# Refining a nanobody against UPF0235 protein Thena_0803

The surface this nanobody covers on the bacterial UPF0235 protein Thena_0803 comprises the N-terminal strand, a nearby strand and turn, and a helix near the C-terminus. All structures and outcomes here are computed predictions, untested in the laboratory.

Target: MDYKIELKVTPNAKKESIEIKDGKIYCKVSAPPEDGKANRRVIELISEFFDCKRKDVEIFSGEKSKNKILLIKSENIFKKIKGWEQ

Starting nanobody: QVQLVESGGGLVQAGGSLKVSCAASGRTVSDYDMAWFRQAPGKEREFVSGILWGRLEAYADSVKGRFTISRDNTKNTVSLQMDSLKPEDTAVYYCAATGLDLDDPLVPESWKYWGQGTQVTVSS

Here is the predicted structure of the unmutated complex.
């Protein structure tokens, strides 16, 4: 399954976090926005959150924007999220 | 309660394109998870694409890169643009909707409301 998910990135955050609200991901990273550092850290956090490989998470659009679309390759992300919430 | 009506099915040659649409009534499409399933003769109904959690797009591996799902809140419709069609895409295409507590989008039993289906036939 391929999933396209809207993402908002906050770089230079004091505390890293991932929140999902209304089908959109809000990701705070401590990495700076320059030289792809924030983007690379976002991919690391998202892959850990969905329990998938980093190569299965990519920025589909908005590479230089705080508002991005991620492409995630996974069998079923809903089973992973639901199990986590319990 | 929501009622769903599919349209836009037809006969198309392989490599061609077709757009199917799902009109909802009774409730706003933005209040539901929405999906397209398809069923070929002698096969089980399978997930094709969906708009989940109000905006997340999901695509089955068999259709990724060829199909695009979209929503029009003004017309209260969900549409599936199907490009580079293949004979194996031949099926009845069903629109489905369910509430906000979707457990497994791939399983037809997770979906509460269904349309009547529209036939898509792809000739070689």
């Amino acid at each position: 399954m391929d999933y396209k998910i809207e993402l908002k990135v906050t770089p230079n955050a004091k505390k890293e976090s991932i929140e999902i609200k209304d089908g959109k991901i809000y990701c705070k990273v401590s990495a700076p926005p320059e030289d792809g550092k924030a983007n690379r850290r976002v991919i690391e956090l998202i892959s850990e959150f969905f329990d998938c490989k980093r190569k299965d998470v990519e920025i589909f659009s908005g590479e230089k924007s705080k508002n991005k679309i991620l492409l995630i390759k996974s069998e079923n992300i809903f089973k992973k999220i639901k199990g986590w919430e319990q | 309660q929501v009622q769903l009506v599919e349209s836009g099915g037809g006969l198309v040659q392989a490599g061609g394109s077709l757009k199917v649409s799902c009109a909802a009534s009774g409730r706003t499409v933005s209040d539901y998870d929405m999906a397209w399933f398809r069923q070929a003769p002698g096969k089980e109904r399978e997930f094709v694409s969906g708009i989940l959690w109000g905006r997340l797009e999901a695509y089955a591996d068999s259709v990724k890169g060829r199909f695009t799902i979209s929503r029009d809140n003004t017309k209260n419709t969900v549409s599936l643009q199907m490009d580079s069609l293949k004979p194996e895409d031949t099926a009845v295409y069903y629109c489905a909707a369910t509430g906000l507590d979707l457990d497994d989008p791939l399983v037809p039993e997770s979906w509460k409301y269904w349309g009547q289906g529209t036939q898509v036939t792809v000739s070689s």

Numbering runs sequentially along each chain, without an antibody scheme. Every replacement is made in the binder, on the best design so far.

## Design 1

L to F at position 56 yields a binder predicted to grip the target far less firmly than the starting design. The original CDR2 leucine rests against target I5. With phenylalanine, no reliable binding arrangement emerges, so contacts cannot explain the loss.

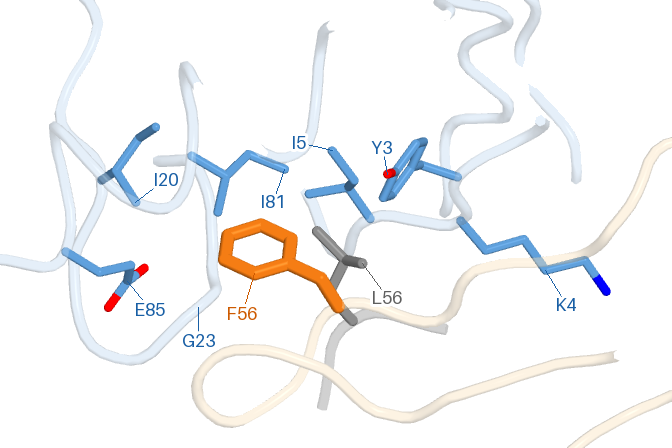
L to F at position 56 near target Y3, I5 and I81, with the old side chain gray, the new one orange and target residues blue. Only one of the repeated predictions is pictured each time, with dashes for its possible hydrogen bonds; some don't hold up in repeat predictions, and the text doesn't count them.

## Design 2

With L to F at position 106, the modelled complex seems more loosely bound. This CDR3 leucine lies against target M1. Phenylalanine leaves the binder's placement uncertain, perhaps because a rigid ring fits there less well.

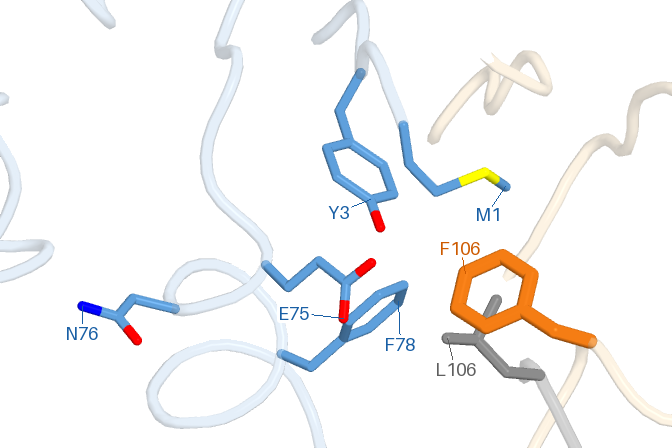
L to F at position 106, with target M1, Y3 and F78.

## Design 3

The predicted affinity conferred by L to W at position 106 trails that of the best design so far by a wide margin. Again no dependable arrangement emerges, suggesting that the leucine's spot beside target M1 is ill suited to aromatic bulk.

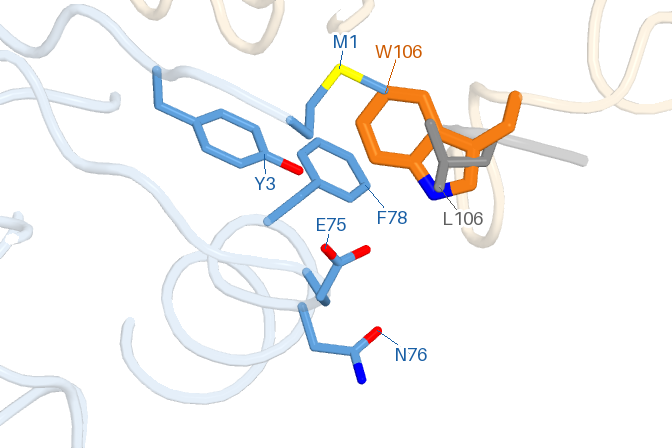
L to W at position 106, with target M1, Y3 and F78.

## Design 4

Changing L to S at position 56 seems to hurt predicted binding badly. Small, polar serine offers little to a hydrophobic neighbour like target I5, though the complex is too uncertain to confirm that explanation.

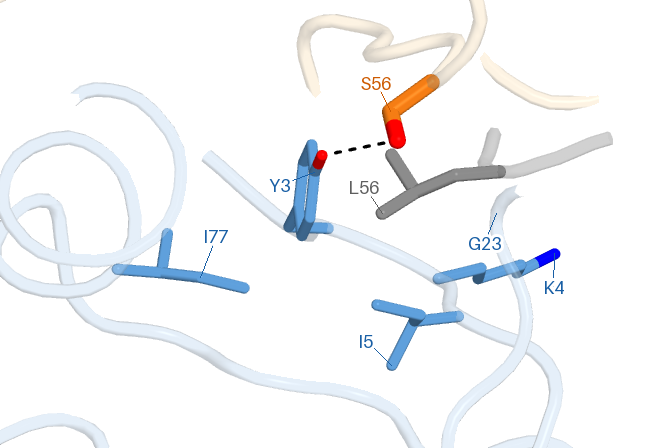
L to S at position 56, with target Y3, I5 and I77.

## Design 5

For L to W at position 56, the prediction is essentially no change in affinity. Tryptophan keeps the contact with target I5, adds target G23, F50, I77 and I81, and hydrogen-bonds to the G23 backbone. Elsewhere, binder L102 gains a backbone hydrogen bond to target K82, while binder L52 loses touch with target F78.

Gains and losses may cancel, and leucine stays. Since tryptophan is tolerated, size alone cannot explain the phenylalanine result.

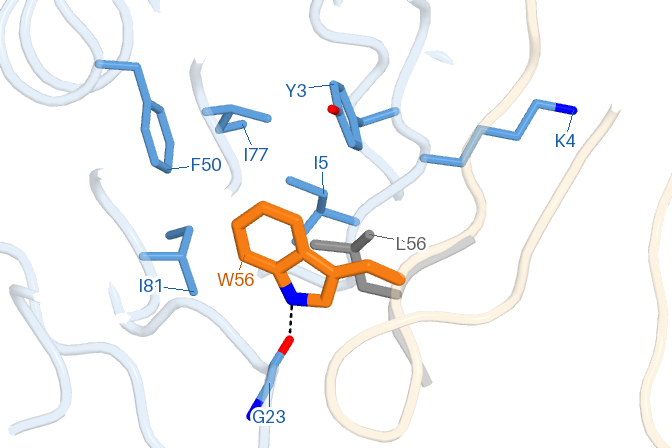
L to W at position 56, with target I5, G23, F50, I77 and I81.

## Design 6

Compared with the best design so far, the binder carrying D to N at position 103 shows about the same predicted affinity. The CDR3 aspartate only grazes target F78, and asparagine grazes target F78 and K82. Binder W53 also gains contact with that lysine. The negative charge appears dispensable here, but the replacement is not kept.

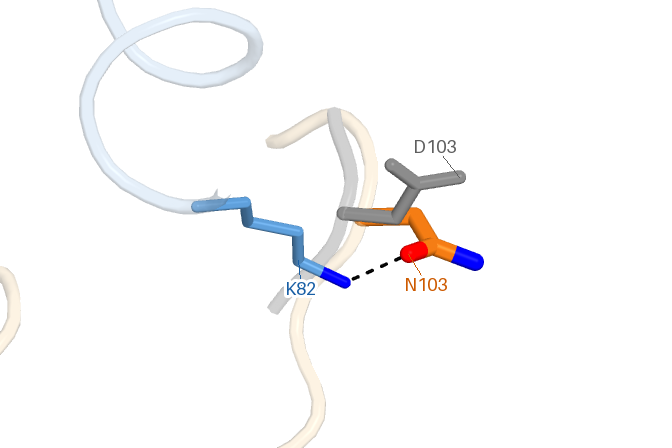
D to N at position 103, with target K82.

## Design 7

E to N at position 57 yields a binder expected to hold the target much less firmly. The CDR2 glutamate forms a backbone-to-backbone hydrogen bond with target K4. Asparagine could in principle do the same, yet the binder cannot be placed reliably, so that bond does not explain the loss.

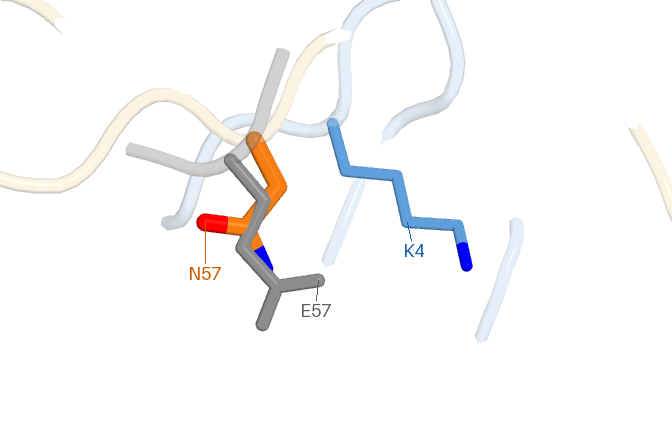
E to N at position 57, with target K4.

## Design 8

With R to I at position 55, the modelled complex seems more tightly bound. The CDR2 arginine forms a salt bridge with target E6 and a hydrogen bond to the target's D22 backbone, but sits near the like charge of target K24. Isoleucine gives up these polar interactions, keeps contact with target G23, and nestles against target I20, K24, I25 and I81. Binder W53 and L102 also gain contacts with target K82.

Hydrophobic packing and relief from repulsion plausibly outweigh the lost salt bridge. This becomes the best design so far, and I55 is carried forward.

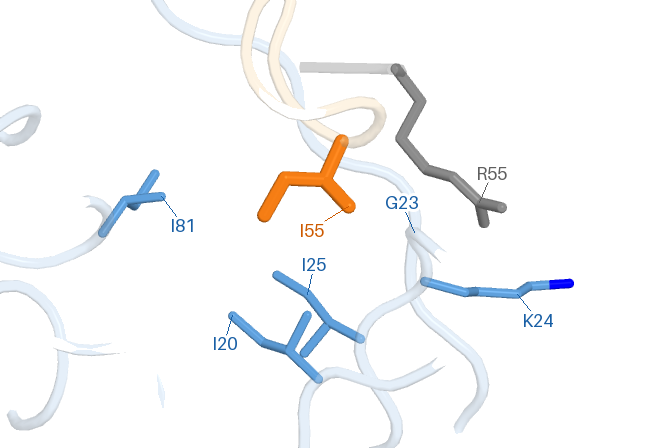
R to I at position 55, with the old binder laid onto the new pose beside target I20, G23, K24, I25 and I81.

## Design 9

The computed affinity conferred by Y to H at position 59 falls well below that of the best design so far. This CDR2 tyrosine pairs its backbone with that of target D2. With the smaller, more polar histidine ring, the binder's position is unresolved.

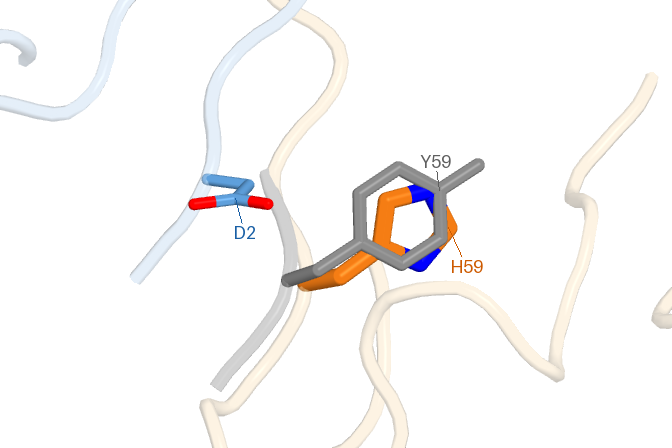
Y to H at position 59, with target D2.

## Design 10

Changing Y to R at position 59 seems to hurt predicted binding severely. A positive charge might look attractive near target D2, but the tyrosine's bond to that residue runs through the backbone, and arginine produces no trustworthy complex.

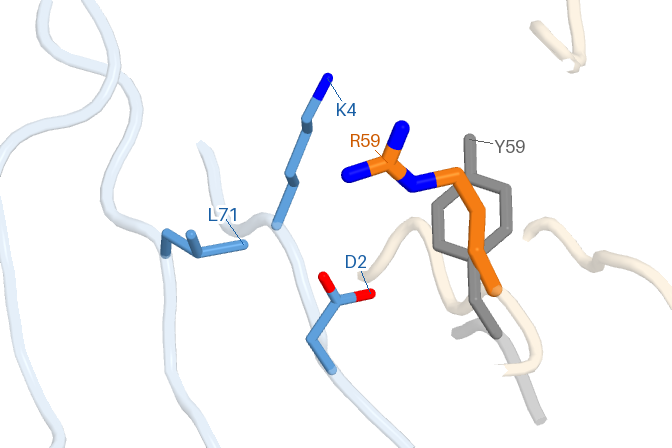
Y to R at position 59, with target D2, K4 and L71.

## Design 11

For L to Y at position 106, the prediction is a large loss of affinity. The leucine now touches both target M1 and F78, whereas tyrosine leaves the arrangement in doubt. Together with phenylalanine and tryptophan, this suggests the site prefers a compact aliphatic side chain.

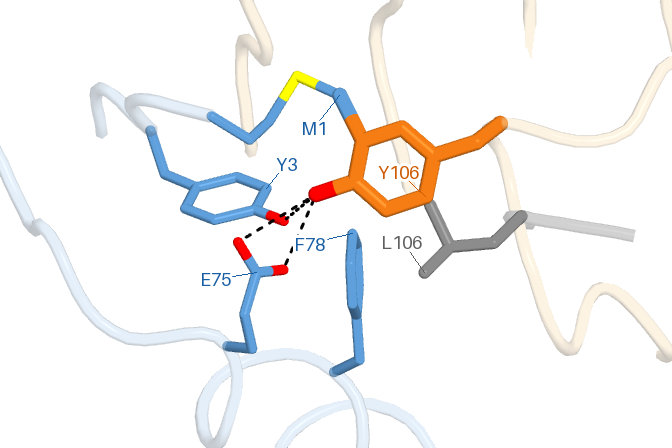
L to Y at position 106, with target M1, Y3 and F78.

## Design 12

Compared with the best design so far, the binder carrying Y to Q at position 59 shows a steep drop in predicted affinity. Like histidine and arginine, glutamine gives no credible placement. Tyrosine's ring may support the backbone pairing with target D2, although the contacts do not establish this.

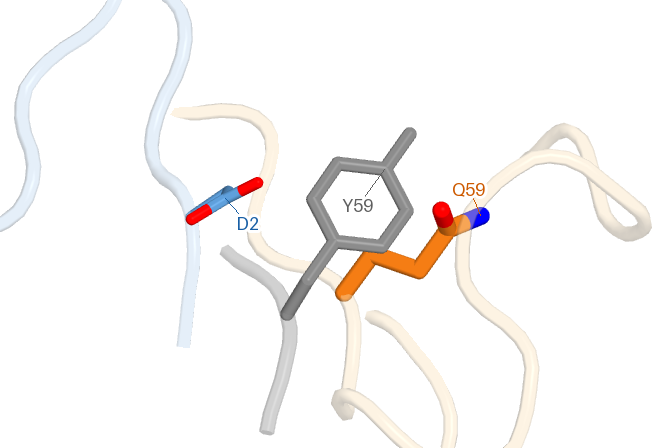
Y to Q at position 59, with target D2.

## Design 13

P to A at position 105 yields a binder predicted to grip less firmly. Both side chains touch target F78 from CDR3, but with alanine, binder I55 loses contact with target I81. Alanine's smaller surface may support the hydrophobic interface less well.

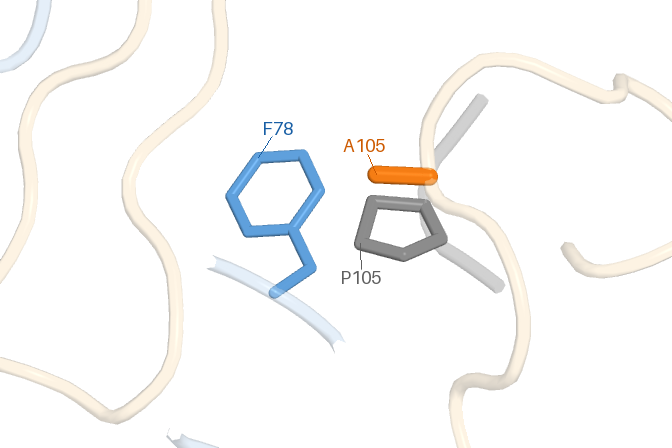
P to A at position 105, with target F78.

## Design 14

With P to F at position 105, the computed complex seems more tightly bound. Phenylalanine keeps proline's contact with target F78 and also reaches target M1 and Y3. Binder E57 and Y59 additionally settle against target K4.

Read alongside alanine, this suggests that hydrophobic surface matters more here than proline's rigidity. F105 joins I55 in the best design so far.

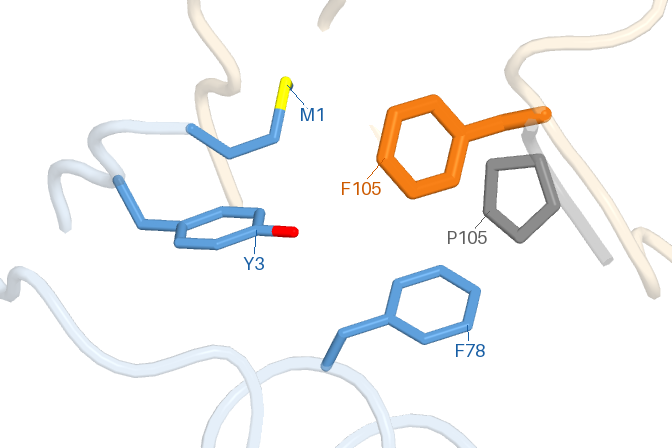
P to F at position 105, with target M1, Y3 and F78.

## Design 15

The predicted affinity conferred by A to F at position 58 lags far behind that of the best design so far. The CDR2 alanine sits against target Y3, between two binder residues that pair with the target's backbone. Phenylalanine gives no reliable complex, possibly because its ring crowds this pairing.

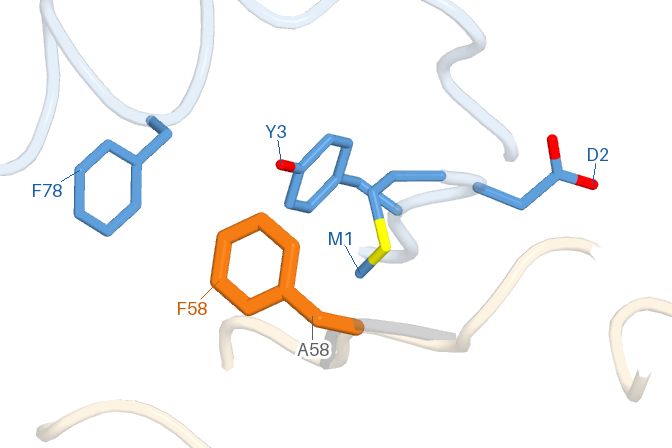
A to F at position 58, with the variant laid onto the earlier design's pose beside target M1, D2, Y3 and F78.

## Design 16

Changing G to R at position 54 seems to do next to nothing for predicted binding. Either residue merely brushes target G23 from CDR2, so the long, charged side chain apparently finds no useful partner. Glycine stays.

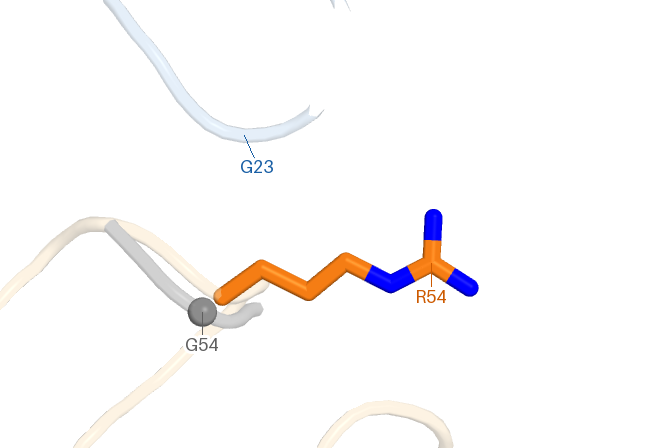
G to R at position 54, with target G23.

## Design 17

For W to F at position 53, the prediction is a gain in affinity. At this stage the CDR2 tryptophan lies against target F78, I81, K82 and E85, and phenylalanine touches the same residues. The smaller ring may sit more comfortably on the helix, but the contacts do not reveal why. F53 is kept.

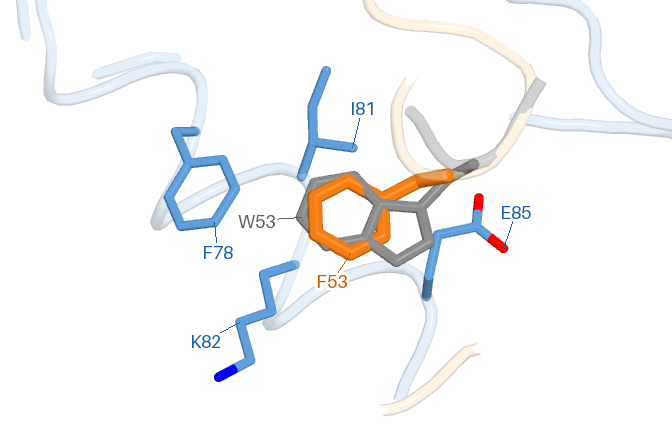
W to F at position 53, with target F78, I81, K82 and E85.

## The best design

Design 17 is the overall best, combining R to I at position 55, P to F at position 105 and W to F at position 53. Its interface is modelled with confidence, and it is predicted to bind far more strongly than the starting nanobody.

Final nanobody: QVQLVESGGGLVQAGGSLKVSCAASGRTVSDYDMAWFRQAPGKEREFVSGILFGILEAYADSVKGRFTISRDNTKNTVSLQMDSLKPEDTAVYYCAATGLDLDDFLVPESWKYWGQGTQVTVSS

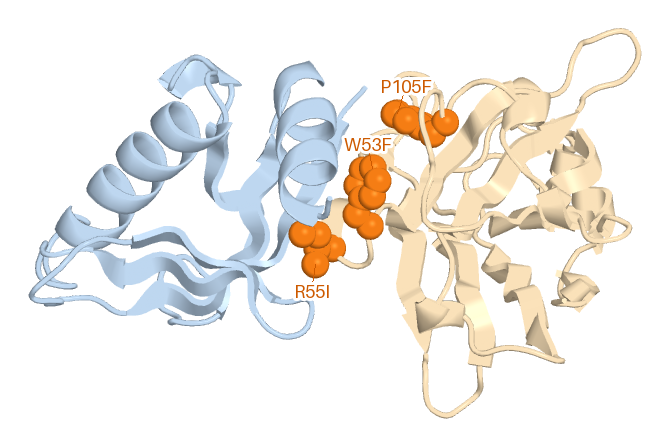
The whole final complex, with the target pale blue, the binder pale orange and side chains that differ from the start as orange spheres.

## What this target wants

The predictions favor hydrophobic coverage of the target's helix and neighbouring strands. In the binder, that means phenylalanine at 53 against the helix, isoleucine at 55 among target I20, I25 and I81, and phenylalanine at 105 spanning target M1, Y3 and F78. Leucine suits position 56, where tryptophan is also tolerated, and position 106 beside target M1.

They also favor preserving binder E57, A58 and Y59, the stretch that pairs with the backbone of target D2 and K4. Binder K64 and D103 form salt bridges with target D2 and K82 in the final model, although asparagine at 103 is neutral in the starting design. Position 54 accepts arginine without benefit.

The predictions argue against phenylalanine or serine at 56, asparagine at 57, a bulky ring at 58, histidine, arginine or glutamine at 59, alanine at 105, and aromatic side chains at 106.